# Substitutions in a minibinder against a bacteriophage transcriptional regulator

The target is a bacteriophage transcriptional regulator.

Target sequence: MPENFKEFPVKVWRTNSKMTQQDVADKLGVTKQSNIRWEKDDAELKGLQLYALAKLFNTEVDFIKAKKFNINIT

Starting binder sequence: SNEYIVGNGVYEGLVWIAVKDENTDTVTIYARKRKNGKSAAVEVTIPASEFKDYDAVKAHLDKLKKIADALLAQ

The two are predicted to dock like this:
């Protein structure tokens, strides 16, 4: 298992993509409060949420920093 | 943190991000490629002055792709 992968929080990916929290919420069909919750350092994101964010940000889930609850990643 | 994403994308099967470290004035390109359940993670760190244009980025991604392909062929 590689130890040298690099992750950034959802907030960093959102700002890199030049989107507001409302923009992300609109694209994913969720509330702004959901996006705010995902941007916390201790956020637990489900696989579906992570996949959707990775697709939105044109990246992969491995580059998004999150507690990947319900995903077998240690 | 003094690290920022300065580029990201997909290049010939590599999903990559470029991260600038303002303290060292360098850019690290992290890339990952997957094939048949296997994964290869590769990276390179260059002076930020070399991360200027599309041709320079492509040249580095070509080198990373060769390494990733070799790792996946093992």
């Amino acid at each position: 298992m590689p130890e040298n992968f690099k992750e950034f929080p959802v907030k960093v990916w959102r700002t890199n993509s030049k989107m507001t929290q409302q923009d992300v919420a609109d694209k994913l069909g969720v509330t702004k409060q959901s996006n705010i919750r995902w941007e916390k350092d201790d956020a637990e994101l489900k696989g579906l949420q992570l996949y959707a964010l990775a697709k939105l940000f044109n990246t992969e889930v491995d580059f998004i920093k999150a507690k990947k609850f319900n995903i077998n990643i240690t | 943190s003094n690290e920022y994403i300065v580029g990201n994308g997909v290049y010939e099967g590599l999903v990559w991000i470029a991260v600038k470290d303002e303290n060292t004035d360098t850019v690290t390109i992290y890339a990952r490629k997957r094939k048949n359940g296997k994964s290869a993670a590769v990276e390179v760190t260059i002076p930020a002055s070399e991360f200027k244009d599309y041709d320079a980025v492509k040249a580095h991604l070509d080198k990373l792709k060769k390494i990733a392909d070799a790792l996946l062929a093992q």

All complexes described here are computed models, and the binding outcomes drawn from them are predictions rather than measurements.

## The binder's sheet and its polar contacts

The first mutant combines V15A, R32G and E43D, with essentially no change in predicted binding. The binder does, however, adopt a different pose. Its residue 15 leaves target Thr59, Glu60 and Phe63 for Pro2 and Phe5, and removing its Arg32 side chain eliminates a salt bridge to target Asp62. The starting design remains the reference, the best design so far and the parent of the next mutant.

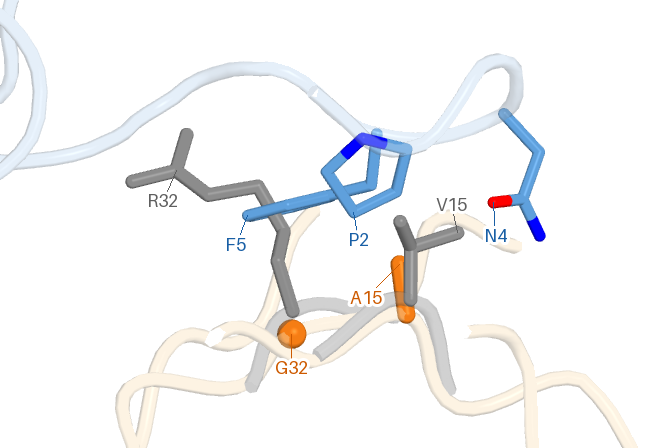
V15A and R32G near target Pro2, Asn4 and Phe5, with the old binder laid onto the new pose, old side chains gray, new ones orange and target residues blue. Each close-up shows one of several predicted models, with close polar atoms joined by dashes; the text goes by what most predictions agree on, which may be fewer bonds.

For this binder, the combination of I5L, G9Q and A41E is predicted to hinder binding. In the reference, binder Ile5 rests against target Phe8, Val12, Trp13 and Asn16, Gly9 grazes target Asn58, and Ala41 meets target Pro2. The mutant cannot be placed reliably on the target, and no single substitution can be blamed.

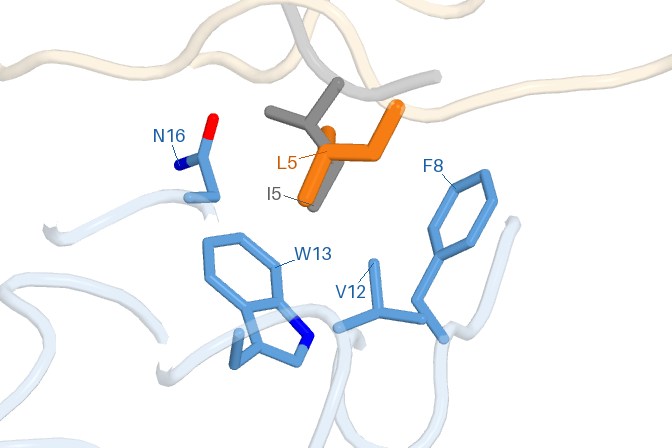
I5L beside target Phe8, Val12, Trp13 and Asn16.

The modeled interaction between the target and the E3Q, N8F, A41I variant suffers. Binder Glu3 ordinarily forms a salt bridge with target Lys6, while binder Asn8 lies against target Trp13 and hydrogen-bonds to Asn16 and the backbone of Phe57 and Asn58. The new pose is uncertain, but glutamine lacks the charge, and phenylalanine the polar atoms, that these bonds require.

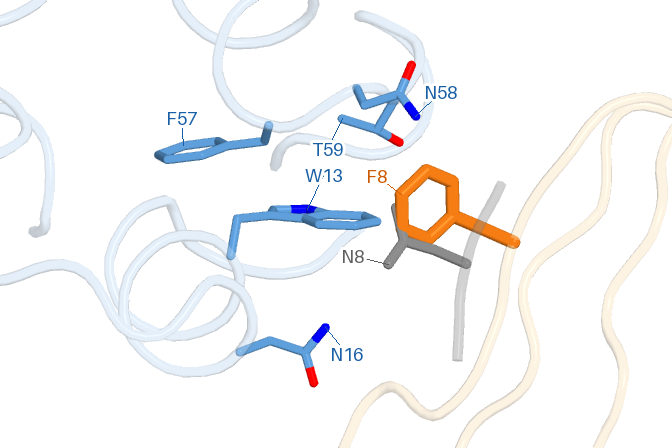
N8F beside target Trp13, Asn16, Phe57 and Asn58.

The N8Q mutant looks like a step backward in the predictions. Glutamine keeps the amide of binder Asn8 but carries it one methylene farther out, and no dependable pose emerges. In this background, the extra length may disturb the hydrogen bonds to target Asn16, Phe57 and Asn58.

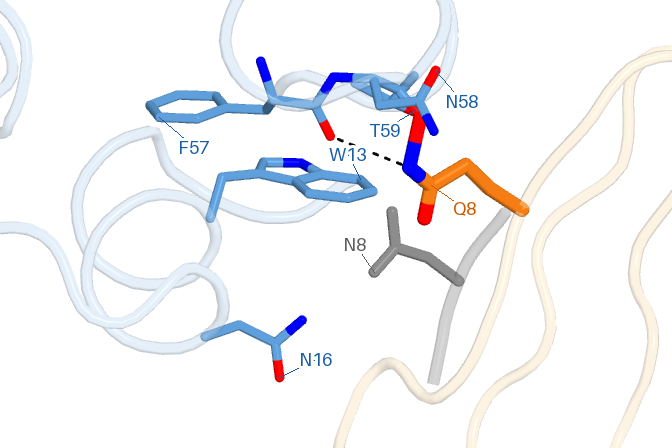
N8Q beside target Trp13, Asn16, Phe57 and Asn58.

With R34V, the predicted affinity of the binder for the target falls. Binder Arg34 forms salt bridges with target Glu60 and Asp62, which a short, uncharged valine cannot replace. Although the mutant's placement is unresolved, the result suggests that this acidic stretch favors a positive partner.

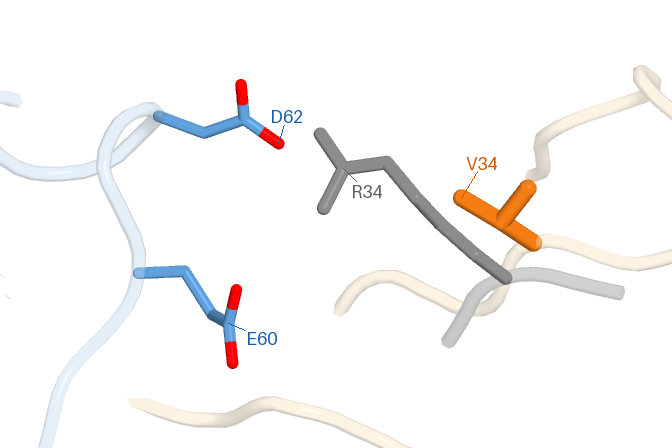
R34V opposite target Glu60 and Asp62.

## The target's aromatic patch

Once I17L is introduced, the design becomes a tighter binder in the model. Binder Leu17 touches the same target residues as the isoleucine: Lys6, Phe8, Trp13 and Phe63. The new contacts arise nearby, where binder Val19 reaches target Lys6, and binder Tyr30 and Arg32 reach target Phe63. Moving the side-chain branch away from the backbone may let the sheet settle more closely. This mutant becomes the reference.

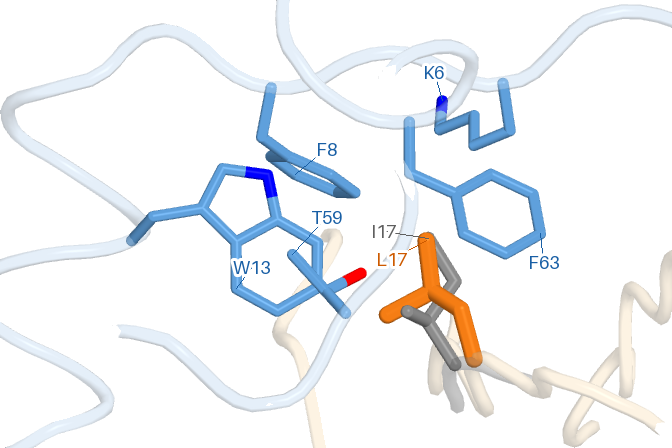
I17L among target Lys6, Phe8, Trp13 and Phe63.

E3D, V10A and W16F together give a worse predicted binder, with no well-defined pose. In the reference, binder Val10 and Trp16 only brush target Asn58 and Phe63, respectively. Aspartate preserves the charge of binder Glu3 but may reach target Lys6 less easily, although its effect cannot be separated from the others.

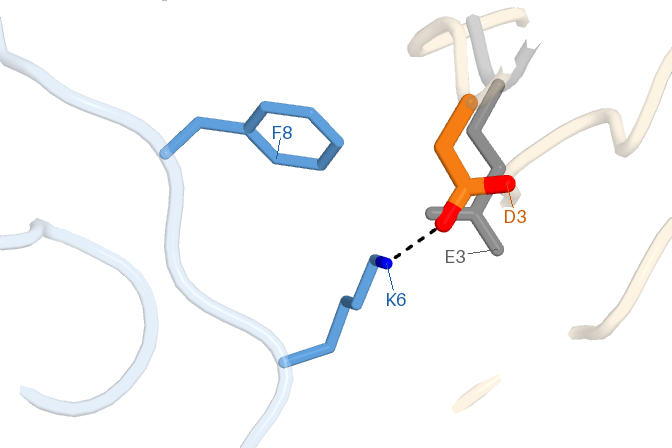
E3D near target Lys6 and Phe8.

For this binder, introducing I5F, G9E and Y30L greatly hinders predicted binding. A phenyl ring may be too bulky for the site that binder Ile5 occupies beside target Trp13, and leucine may not reproduce the packing of binder Tyr30 against target Lys6 and Phe63. Both ideas are tentative, since the mutant has no trustworthy pose.

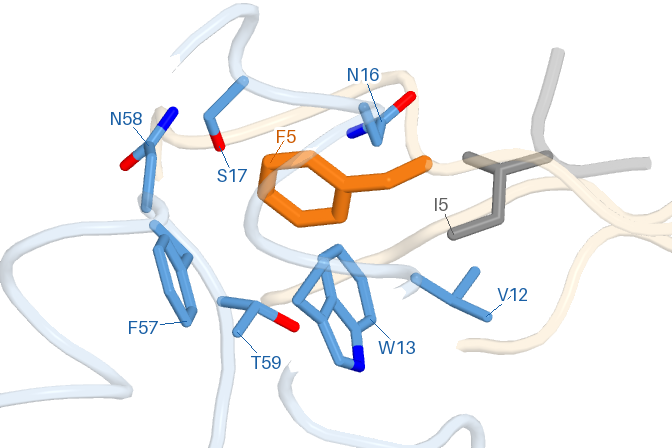
I5F near target Val12, Trp13, Asn16 and Phe57, with the mutant laid onto the earlier design's pose.

## The target's N-terminal segment and the loop around Thr59

The computed interaction between the target and the V10I, V15A, E43R variant benefits greatly. Binder Glu43 scarcely reaches target Asn4, whereas Arg43 lies against target Glu3 and Asn4, forms a salt bridge with Glu3, and hydrogen-bonds to Asn4 and the Glu3 backbone. Placing a positive charge near this acidic residue plausibly helps. Binder Ala15 keeps the contact with target Glu60 but gives up Thr59, Ile10 remains peripheral, and Tyr30 gains target Phe5. All three substitutions pass into the new reference.

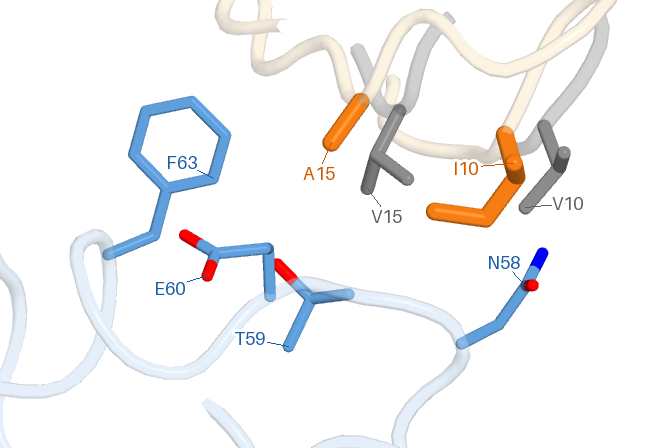
V15A and V10I near target Asn58, Thr59, Glu60 and Phe63.

The E3Q, I5Y, L17I mutant looks like a large step backward in the model and has no reliable pose. It removes the charge that pairs with target Lys6, again puts a ring at binder position 5, and reverses the favorable substitution facing target Phe8, Trp13 and Phe63. Any of these could contribute.

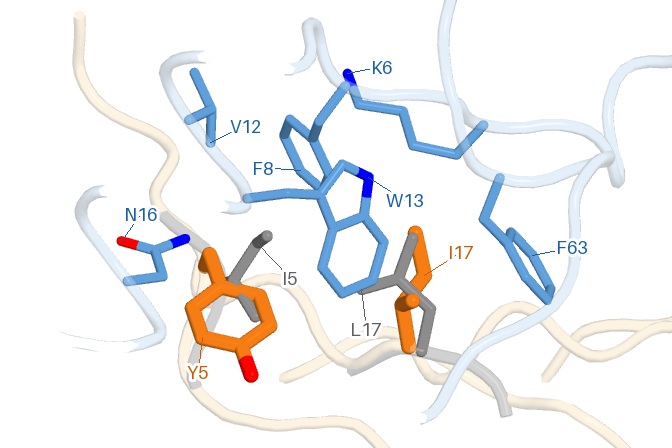
L17I and I5Y near target Lys6, Phe8, Trp13 and Phe63.

With A15L, W16Y and R43K, the expected affinity falls. Binder Lys43 keeps the hydrogen bond to the backbone of target Glu3 but loses the salt bridge and the hydrogen bond to target Asn4, so charge alone may not replace arginine's guanidinium group. Binder Leu15 adds contact with target Phe63, which Tyr16 only skims. Elsewhere, binder Asn8 loses its hydrogen bonds to target Asn16 and Phe57, leaving several possible causes.

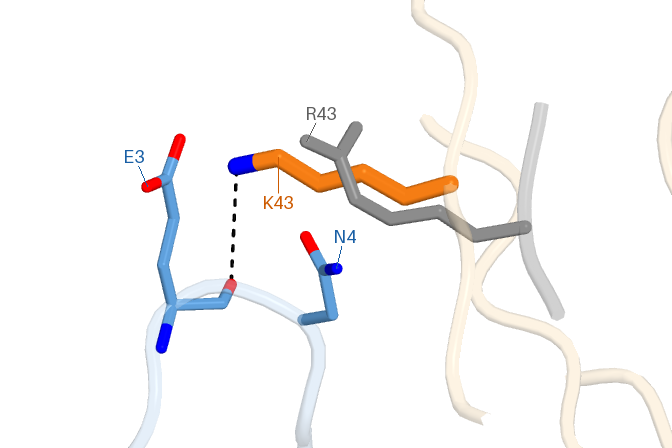
R43K beside target Glu3 and Asn4.

Once N8Q, Y11I and K58R are introduced, the binder is predicted to bind more tightly. Binder Gln8 retains target Trp13 and the hydrogen bond to the Phe57 backbone, but not the bonds to Asn16 and Asn58. Binder positions 11 and 58 make no lasting target contact before or after. Binder Ala41 gains target Phe5, while Tyr30 loses target Phe63 and Arg34 its salt bridge to target Glu60. These contacts do not explain the gain, and the earlier result for N8Q alone suggests that context matters. The triple mutant becomes the reference.

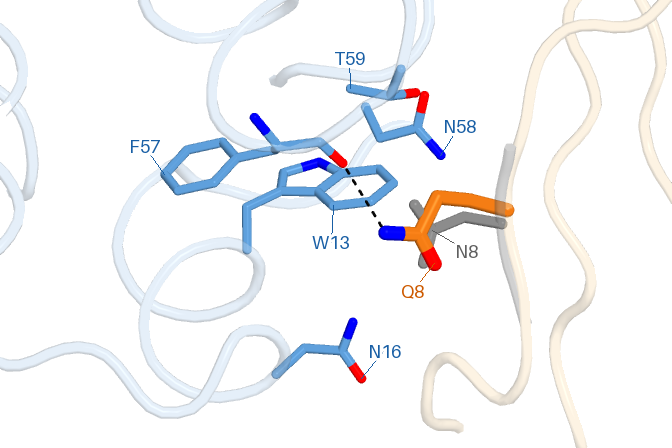
N8Q among target Trp13, Asn16, Phe57, Asn58 and Thr59.

A15V gives a much worse predicted binder. Valine adds target Thr59 and Phe63 to the Glu60 contact made by alanine, so more contact need not be better. A branched side chain here may keep the sheet from seating well. This isolated reversal supports a role for V15A in the earlier three-substitution gain.

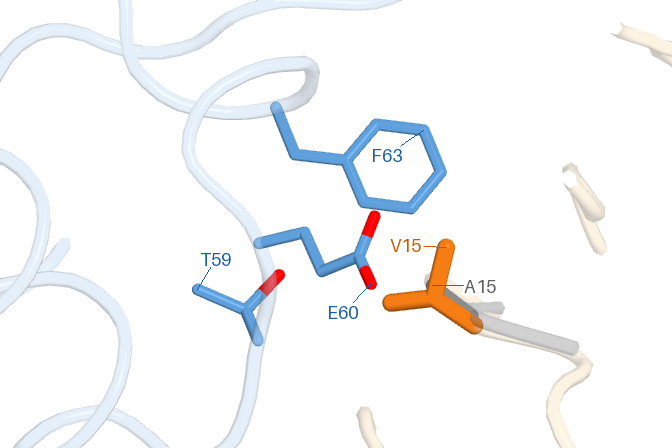
A15V against target Thr59, Glu60 and Phe63.

For this binder, R43Q hinders modeled binding. In the current reference, Arg43 lies along target Glu3 and Asn4 and hydrogen-bonds to the latter, whereas glutamine holds no persistent contact. Binder Tyr30 and Ala41 also lose interactions with target Asn4, and binder Arg32 loses target Phe63. Arg43 may therefore help hold the target's N-terminal segment against the sheet.

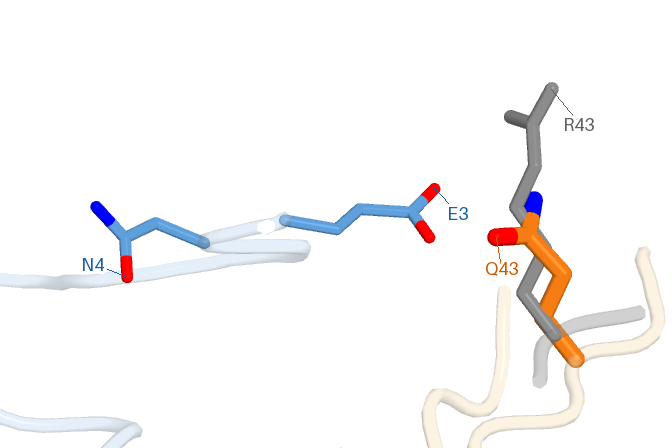
R43Q beside target Glu3 and Asn4.

The predicted interaction between the target and the R32H, N36Y, R43Y variant suffers. Binder His32 replaces the salt bridge to target Asp62 with a hydrogen bond and no longer reaches Phe63. Binder Tyr43 merely rests against target Asn4, and loop position 36 stays out of contact. Losing two positive charges opposite acidic residues is a plausible cause.

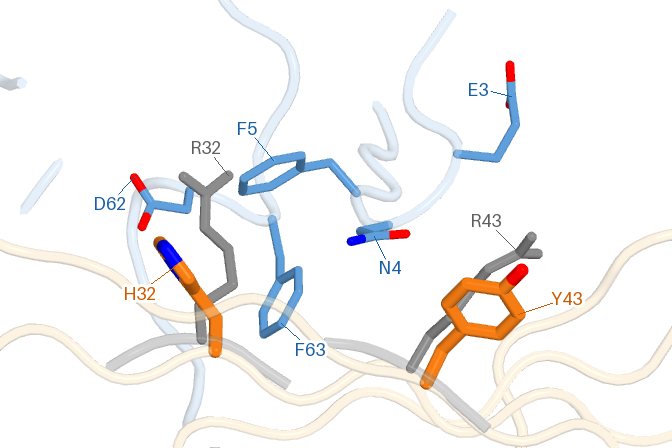
R32H and R43Y near target Glu3, Asn4, Phe5, Asp62 and Phe63.

## Around target Trp13 and Phe63

The Q8L mutant looks like a major setback in predicted binding. Binder Leu8 touches target Trp13, Asn58 and Thr59, but its side chain cannot make glutamine's hydrogen bond to the Phe57 backbone. The added packing apparently does not compensate for leaving that polar group without its partner.

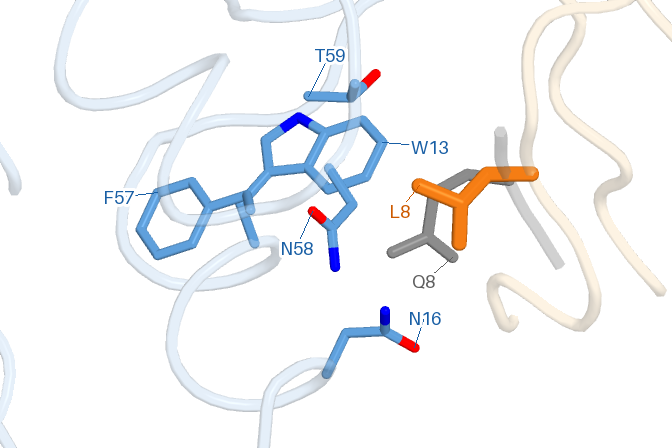
Q8L beside target Trp13, Phe57, Asn58 and Thr59.

With I5V, L17H and V19A, the computed affinity falls sharply, and the pose becomes uncertain. All three original binder residues contact target Phe8, and Ile5 and Leu17 also meet target Trp13. Shrinking two and making the other polar probably leaves these aromatic rings poorly covered.

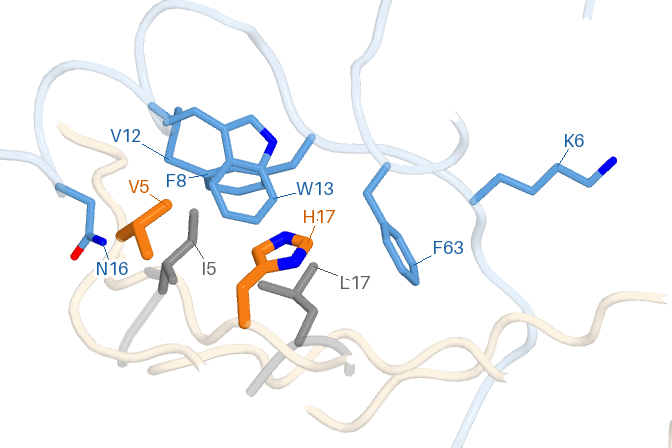
L17H and I5V near target Lys6, Phe8, Trp13 and Phe63.

Once W16M is introduced, the design becomes a weaker binder in the model. Both side chains make only glancing contact with target Phe63, and binder Arg34 even regains its salt bridge to target Glu60. The contacts do not account for this loss, and the reference is retained.

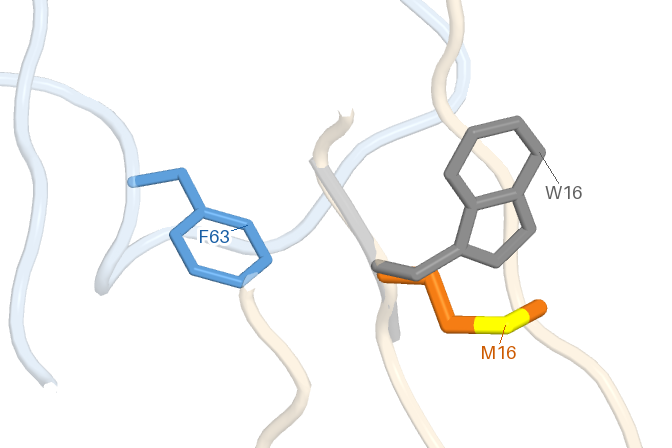
W16M near target Phe63.

## The interface as a whole

The best design is the reference established by N8Q, Y11I and K58R, which also carries V10I, V15A, I17L and E43R. It is predicted to bind far better than the starting design, and its interface is modeled with confidence.

Final binder sequence: SNEYIVGQGIIEGLAWLAVKDENTDTVTIYARKRKNGKSAAVRVTIPASEFKDYDAVRAHLDKLKKIADALLAQ

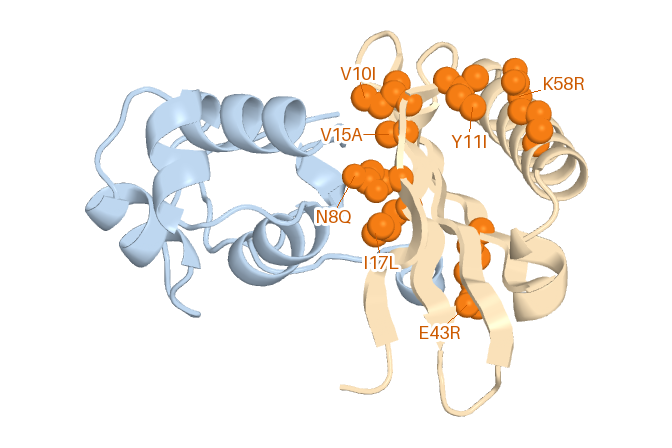
The final complex, with the target pale blue, the binder pale orange and side chains that differ from the start shown as orange spheres.

The predictions favor a sheet that covers target Phe8, Trp13 and Phe63 with medium-sized aliphatic side chains: Ile5, Val19 and, at position 17, leucine in preference to isoleucine. Binder Tyr30 extends this packing over target Asn4, Phe5 and Lys6. Binder position 15 does best with a small alanine, and position 16 favors tryptophan over methionine despite its slight contact.

Around this center, the predictions favor complementary polar groups. Binder Glu3 pairs with target Lys6, Arg32 and Arg34 with target Asp62, and Arg43 lies along target Glu3 and Asn4. Binder position 8 suits an amide that can hydrogen-bond to the target's Phe57 backbone, with the choice of asparagine or glutamine apparently depending on the surrounding sequence.

The clearest things to avoid are valine at binder position 15, leucine at position 8, and neutral replacements for Arg34 or Arg43. Aromatic rings at position 5 and a smaller or more polar hydrophobic center also appear unfavorable, although that evidence comes only from combined substitutions.